# Fitting an antibody to the helices of an antitoxin

Helices keep most of their backbone hydrogen bonds to themselves, so a binder must work largely with their side chains. On this antitoxin from Actinomycetes, those side chains mix charge, polarity and hydrocarbon, and an antibody Fv has to cover the greasy parts without leaving polar groups buried and unpaired.

Target: MAVELGDAQRRLGELIERVNRDHTEIEIVSGSASAVLMSKAEYDALVETSYLLSSPANARRLMSALQSVRETATRRNDPSRAP

Starting design: VH: QVQLVQSGAEVKKPGASVKVSCKASGYTIGSHLLSWVRQAPGQGLEWMGVIISPDLTLYAQKLQGRVTMTTDTSTSTAYMELRSLRSDDTAVYYCARLHGGAMDVWGQGTTVTVSS VL: DIQMTQSPSSLSASVGDRVTITCRASEDISDDLSWYQQKPGKAPKLLIYAASTLQTGVPSRFSGSGSGTDFTLTISSLQPEDFATYYCQQSYDLFTFGQGTKLEIK

Co-folded model of the target and the binder:
Amino acid sequence: MAVELGDAQRRLGELIERVNRDHTEIEIVSGSASAVLMSKAEYDALVETSYLLSSPANARRLMSALQSVRETATRRNDPSRAP
Amino acid sequence: QVQLVQSGAEVKKPGASVKVSCKASGYTIGSHLLSWVRQAPGQGLEWMGVIISPDLTLYAQKLQGRVTMTTDTSTSTAYMELRSLRSDDTAVYYCARLHGGAMDVWGQGTTVTVSS
Amino acid sequence: DIQMTQSPSSLSASVGDRVTITCRASEDISDDLSWYQQKPGKAPKLLIYAASTLQTGVPSRFSGSGSGTDFTLTISSLQPEDFATYYCQQSYDLFTFGQGTKLEIK
Repeated sequence: MAVELGDAQRRLGELIERVNRDHTEIEIVSGSASAVLMSKAEYDALVETSYLLSSPANARRLMSALQSVRETATRRNDPSRAP
Repeated sequence: QVQLVQSGAEVKKPGASVKVSCKASGYTIGSHLLSWVRQAPGQGLEWMGVIISPDLTLYAQKLQGRVTMTTDTSTSTAYMELRSLRSDDTAVYYCARLHGGAMDVWGQGTTVTVSS
Repeated sequence: DIQMTQSPSSLSASVGDRVTITCRASEDISDDLSWYQQKPGKAPKLLIYAASTLQTGVPSRFSGSGSGTDFTLTISSLQPEDFATYYCQQSYDLFTFGQGTKLEIK
């Protein structure tokens, strides 16, 4: 879902509530630039998961476990995680 | 602000099961990994397992097959169930939140005593 | 499994002393190491993460150093409240704790 900047400014409270309720991302567009609005909880989960994948040993453990559960995990490839 | 509050002490007989709860407040329970750690009387800390997501949990090899760890996001509560209890399972059981591989928030501990 | 070995197992020291506790990993764990303090009857408390980064609220007399396999926790000037057991923990391959170091104040 994409929202123009002026509309997002007027509706920011509603948009924050929506991303937290629906577990979805909203694109905010300003000319040729854009940003993503997402819940803090989902952002934190991505960061913590990226920490695990930064270690080759943990990454192998995780890949082995995911094969066992038929790849139903919601993991994303995000290299930005650090403590 | 961020807190983990655990259920009360348990006394069990060998062969029984125990289920310890860990209620989170001040953060969203699924936003971080959660680990369980135990400590037998006079002994060191022993890692038991980690809940990565509702569908992905990794356990210490020595406990594989006897332990189940789950999360109920609607109540912000995690659970650890240890089955087929033995006297050497007598310990204090902790839940702990992980942040970047470090356990930055700990529950107060739950004493489980297994005696005949 | 990565084994973590602490030295010494216990020590006695006086208030004001510089205390050093070491932790050795059985293989290279980069800087994926944390230090905890545990007082009797209490849950552990995080002191240091990423080998050398001080946790918020921890007194600056605590410091950590090392990478790879050899790590050190230092208390620069021992205080009476530092009587506790200290644990290292690796997070490179799941999680493993050292066996602990008991620090007694004379």

All structures and outcomes here are computed predictions, and none has been confirmed by experiment. Numbering runs sequentially along each chain. Binder residues are marked VH or VL, and all others belong to the target. Each design is made from, and compared with, the best so far, called the incumbent.

## Around A41 and E48

What happens with T to S at position 28, T to I at 57 and H to S at 99 in VH, plus D to S at 31 in VL? VH T28 rests on A41 and VH H99 hydrogen-bonds to E48, while the other two make no lasting contact.

The design is expected to bind about as well as the start, which remains the incumbent. VH S28 and VH S99 only graze their partners, and the other positions stay unengaged. Neither original contact appears essential.

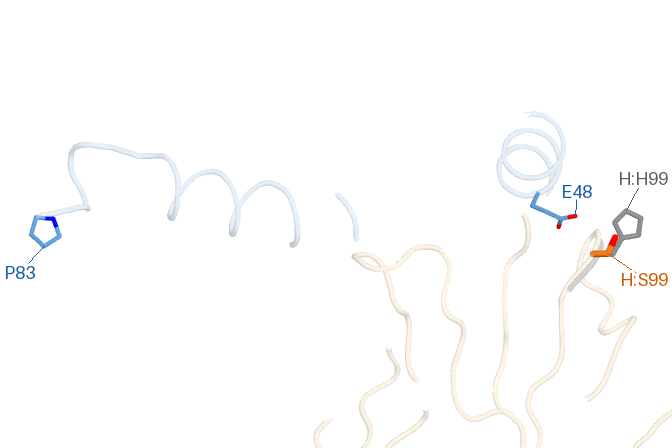
H to S at VH position 99 with target E48 and P83; close-ups show the old side chain in gray, the new in orange and target residues in blue. The close-ups each come from a single predicted structure, whose polar contacts are dashed; some don't hold up in repeat predictions, and the text doesn't count them.

How does S to Y at VH position 31 fare alongside L to D at VL position 94? VH S31 touches A41 and shares a backbone hydrogen bond with A45. VL L94 lies against R61, its backbone bonded to N58.

A far weaker binder is expected. No reliable arrangement of the complex emerges, so new contacts cannot be read. Tyrosine may crowd the helix, or aspartate may sacrifice useful nonpolar surface.

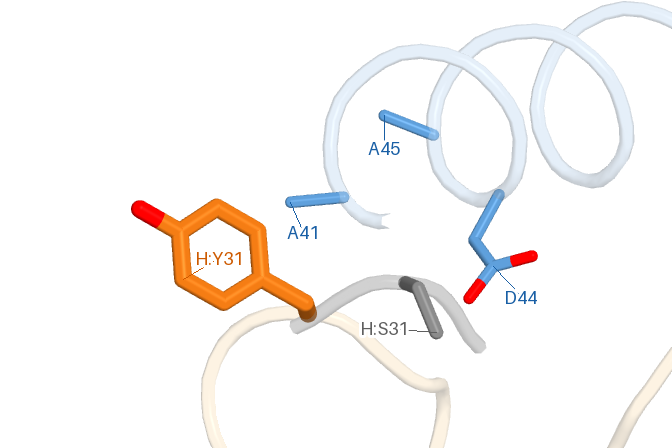
S to Y at VH position 31, with target A41, D44 and A45.

## The L62 patch and the Y51–N58 stretch

What does L to Y at VH position 56 do alone? The leucine sits on a nonpolar patch formed by L62, A65 and L66.

This design is expected to be a weaker binder. The tyrosine keeps L62 and A65 but loses L66, and VL S91 gives up some contact with Y51. A flat, hydroxyl-tipped ring probably fits this patch less well than branched leucine.

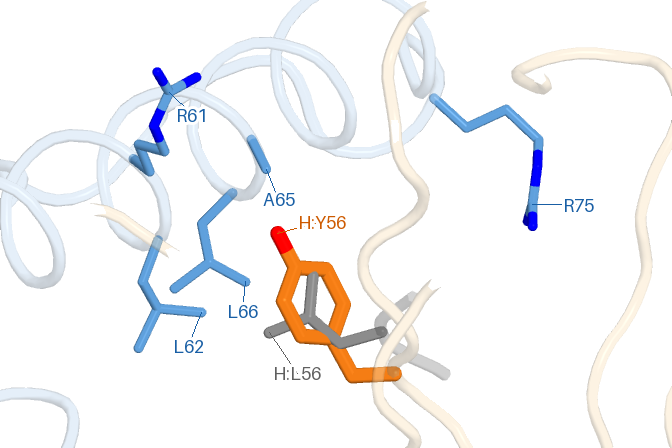
L to Y at VH position 56, with target R61, L62, A65, L66 and R75.

What follows from T to Y at VH position 28 and S to L at VL position 91? VH T28 touches A41. VL S91 lies against Y51, hydrogen-bonds to it through side chain and backbone, and bonds to N58 through its backbone.

Predicted binding is essentially unchanged, and the incumbent stays. VH Y28 still meets A41, while VL L91 keeps only the N58 bond. The serine's links to Y51 seem dispensable, unless the other edit compensates.

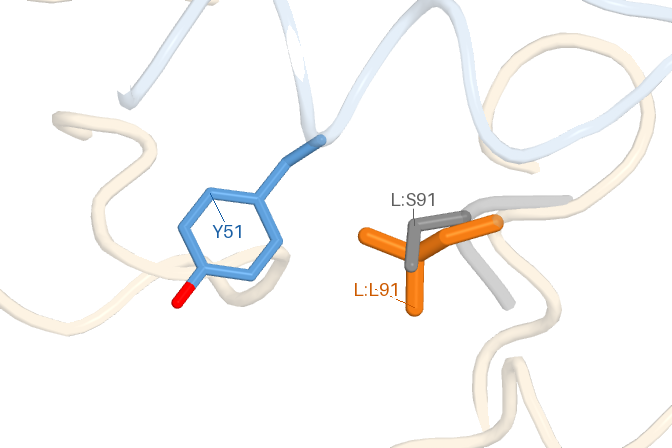
S to L at VL position 91, with target Y51.

Where do L to W at VH position 33 and Y to M at VL position 92 lead? VH L33 contacts L52. VL Y92 covers S55, P56 and A57, with backbone hydrogen bonds to S55 and N58.

The pair is expected to give a much weaker binder, and the complex cannot be modelled with confidence. Tryptophan could be too bulky, or flexible methionine a poor substitute for a broad ring.

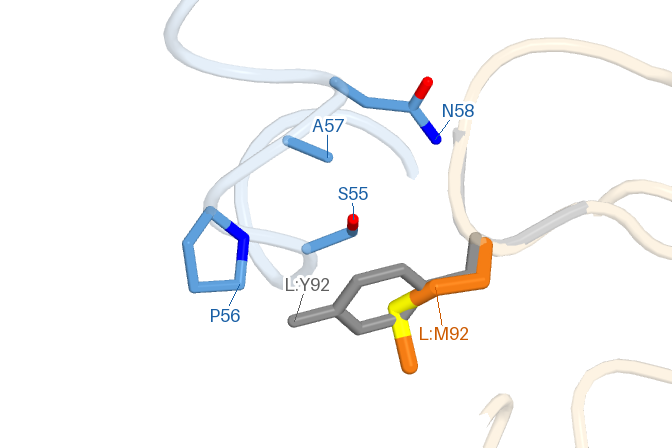
Y to M at VL position 92, with target S55, P56, A57 and N58.

## CDR-H3 beside Y51 and L52

What is the effect of G to T at VH position 101? The glycine only brushes Y51.

The result is expected to be a stronger binder and becomes the incumbent. Threonine nestles against Y51 and L52, probably filling space that glycine leaves empty. Nearby, VH L33 shifts from L52 to E48 and VH H99 presses closer to E48, while VH H32 loses D44 and VL D32 loses its bond to Y51.

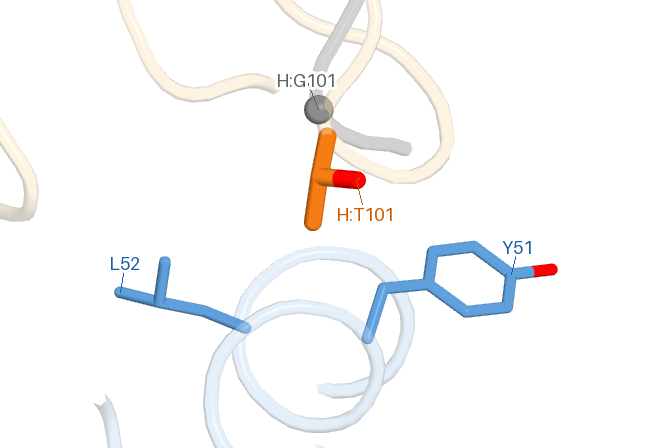
G to T at VH position 101, with target Y51 and L52.

What about G to R at position 100 and T to N at position 101, both in VH? VH G100 bonds to E48 through its backbone, and VH T101 touches Y51 and L52.

A stronger binder is expected, so both edits carry forward. VH R100 keeps the E48 bond and lies along Y51. VH N101 also touches Y51 and hydrogen-bonds to the backbone of Y51 and L52. Added coverage of the ring and the amide's bonds could each contribute.

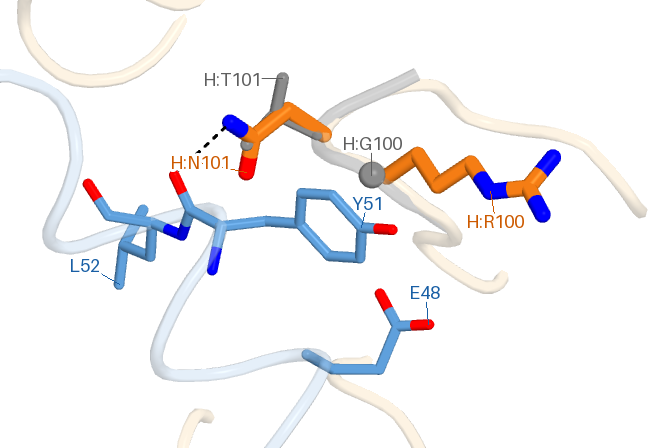
T to N at VH position 101 and G to R at VH position 100, with target E48, Y51 and L52.

## CDR-L3 and its VH neighbours

How does the interface respond to L to N at VH position 56 with three VL edits, S to K at 91, Y to M at 92 and L to W at 94? VH L56 covers the L62 patch. The VL residues all bond to N58 through their backbones, with VL Y92 also spanning S55 to A57 and VL L94 touching R61.

This combination is expected to be a far weaker binder. VH N56 and VL K91 scarcely reach the target, VL M92 retains only its S55 bond, and VH N101 loses its hydrogen bonds. VL W94 adds L52, and VH I52 and VH L58 reach L62, but these gains apparently cannot offset such widespread losses.

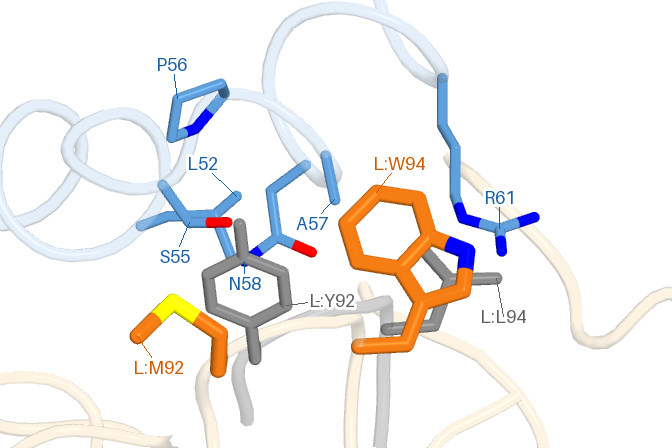
Y to M at VL position 92 and L to W at VL position 94, with target L52, S55, P56, A57, N58 and R61.

What comes of S to G at 31, R to N at 100 and N to R at 101 in VH, with Y to M at VL position 92? The old VH residues engage A41, A45, E48, Y51 and L52, and VL Y92 holds S55 through N58.

Here the prediction is a much weaker binder, with no trustworthy structure to inspect. Exchanging the CDR-H3 residues may misplace both, but the other edits could equally be responsible.

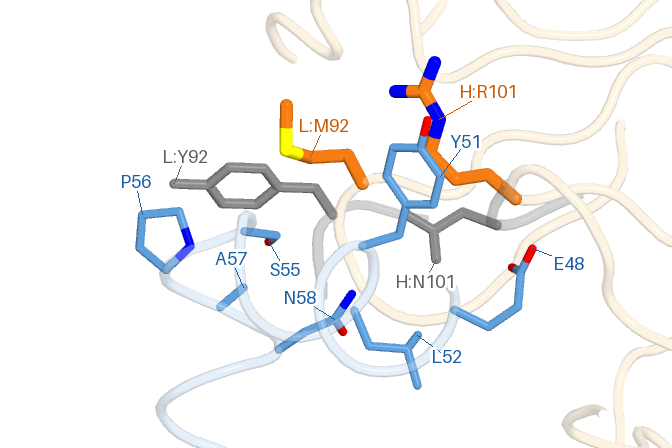
Y to M at VL position 92 and N to R at VH position 101, with target E48, Y51, L52 and S55 through N58.

How do L to F at 56 and N to S at 101 in VH combine with S to T at 91 and L to E at 94 in VL? VH L56 covers the L62 patch, VH N101 bonds to Y51 and L52, and both VL residues bond to N58, with VL L94 also against R61.

Together they are expected to make a far weaker binder. Yet VH F56 keeps the patch and adds V69, VL E94 forms a salt bridge with R61, and both N58 bonds survive. The short VH S101 loses the asparagine's hydrogen bonds, a plausible cost, though the contacts do not fully explain so large a drop.

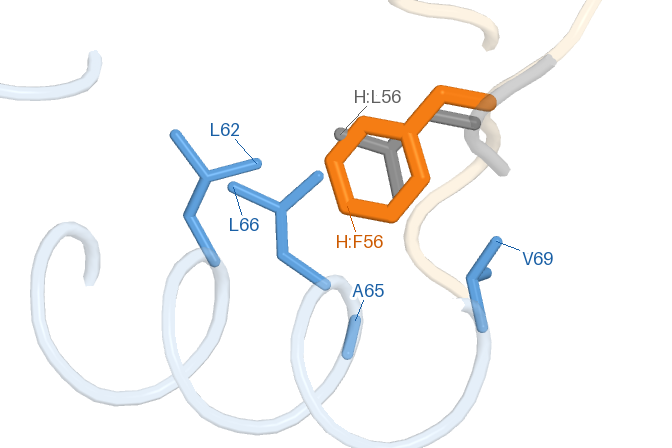
L to F at VH position 56, with target L62, A65, L66 and V69.

## CDR-H1 and the surrounding loops

What results from S to N at position 31 and L to H at position 98 in VH? VH S31 touches A41 and bonds to the A45 backbone, whereas VH L98 only skims E48.

The expectation is a much weaker binder. VH N31 loses the backbone bond and makes only glancing contacts, and VH H98 remains marginal. VH T28, VH H99 and VH N101 also lose contact. Serine may seat the loop in a way asparagine cannot, although the histidine could share the blame.

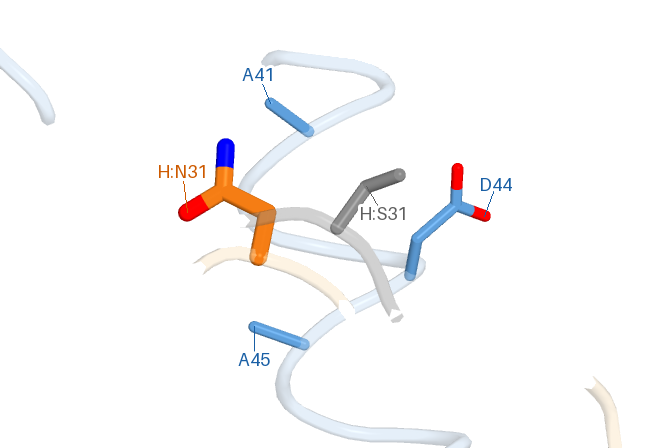
S to N at VH position 31, with target A41, D44 and A45.

What happens with G to N at 30, D to Y at 55 and L to Q at 56 in VH, plus F to I at VL position 95? VH L56 covers its patch, while VH G30, VH D55 and VL F95 lightly touch A45, V69 and L52, respectively.

This design is expected to be a weaker binder than the incumbent. VH Q56 holds only L62, VH N30 and VH Y55 remain peripheral, and VL I95 makes no consistent contact. Putting a polar amide over hydrocarbon is a likely cost.

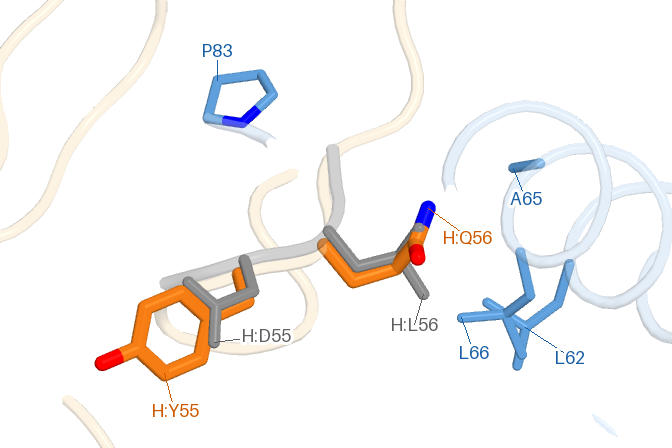
L to Q at VH position 56 and D to Y at VH position 55, with target L62, A65, L66 and P83.

How do G to S at 30 and L to F at 33 in VH fare with D to F at 32 and L to Y at 94 in VL? VH G30 grazes A45, VH L33 touches E48, VL D32 grazes S55, and VL L94 meets N58 and R61.

The design is expected to be a stronger binder and takes over as incumbent. VH F33 spans E48, T49 and L52, VL F32 covers S54 and S55, VL Y94 preserves leucine's contacts, and VH S30 stays peripheral. VH I52 moves from L52 to L62, VH L58 gains R61 and VL F95 gains L52, while VH N101 loses its L52 bond. Broader aromatic coverage probably helps, but no single edit can be credited.

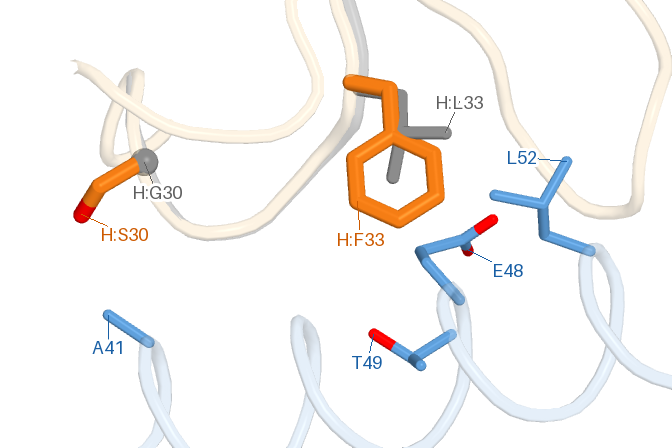
L to F at VH position 33 and G to S at VH position 30, with target A41, E48, T49 and L52.

What does H to M at VH position 32 change? In the incumbent, this histidine lies against D44 and E48.

A weaker binder is expected. Methionine finds no stable contact, VH T28 loses A41, and VH S31 loses its A45 bond. The polar ring likely suits the acidic surface and helps position the loop.

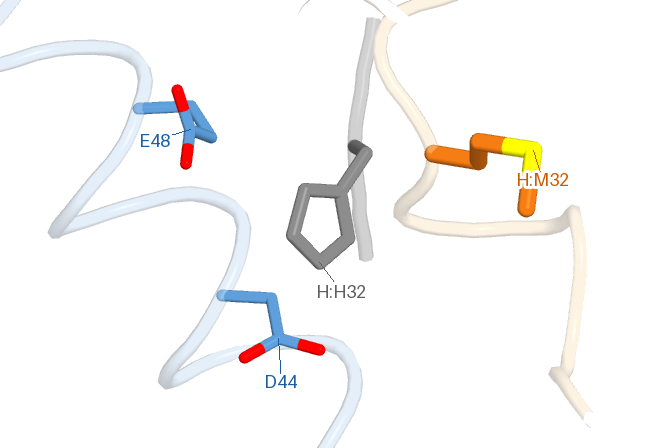
H to M at VH position 32, with target D44 and E48.

What follows from T to P at position 28 and H to K at position 99 in VH? VH T28 touches A41, and VH H99 hydrogen-bonds to E48.

The design is expected to be neither a stronger nor a weaker binder, so the incumbent stands. Proline still meets A41, while lysine hardly reaches E48 despite their opposite charges. Both positions appear tolerant.

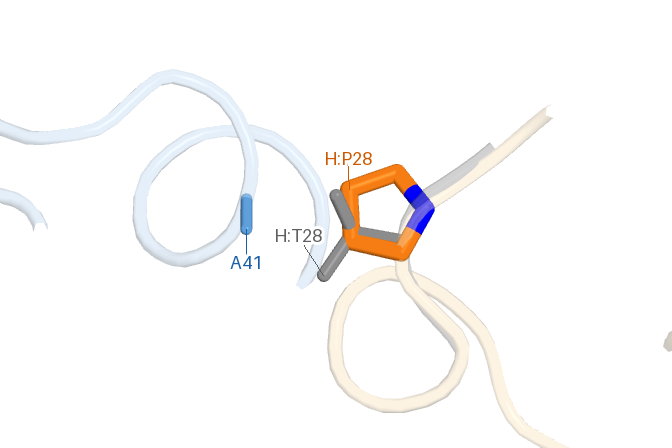
T to P at VH position 28, with target A41.

## What the target wants

The best design carries VH S30, VH F33, VH R100, VH N101, VL F32 and VL Y94. It is expected to be a far stronger binder than the start, with a confidently modelled interface.

Its sequence: VH: QVQLVQSGAEVKKPGASVKVSCKASGYTISSHFLSWVRQAPGQGLEWMGVIISPDLTLYAQKLQGRVTMTTDTSTSTAYMELRSLRSDDTAVYYCARLHRNAMDVWGQGTTVTVSS VL: DIQMTQSPSSLSASVGDRVTITCRASEDISDFLSWYQQKPGKAPKLLIYAASTLQTGVPSRFSGSGSGTDFTLTISSLQPEDFATYYCQQSYDYFTFGQGTKLEIK

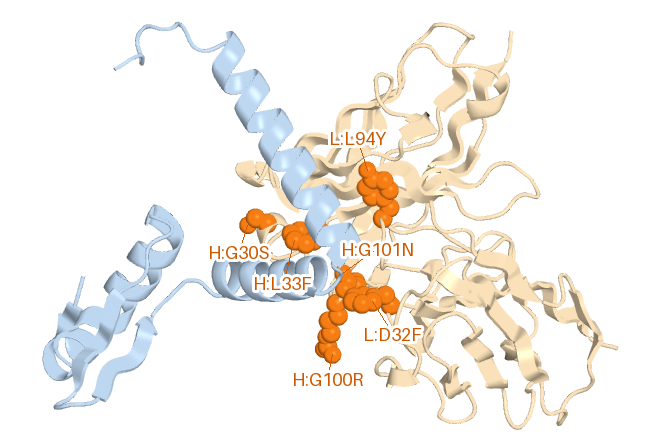
The whole final complex, with the target pale blue, the binder pale orange and side chains that differ from the start as orange spheres.

The predictions favor close coverage of E48, Y51 and L52, supplied by the ring of VH F33, the long VH R100 and the amide of VH N101. Single edits support a side chain at VH 101, histidine at VH 32 beside the acidic residues, and leucine at VH 56 on the nonpolar patch.

Combined edits favor, less certainly, serine at VH 31 and aromatic rings at VL 32, 92 and 94, along S54 to R61. The CDR-L3 backbone bonds to N58 and the salt bridge from VL D93 to R61 persist in the best design, while VH 28 and VH 99 allow variety.

The predictions disfavor methionine at VH 32 and polar replacements at VH 56. Replacements at VH 31, tryptophan at VH 33, methionine at VL 92 and acids at VL 94 also warrant caution, though each appears only alongside other edits.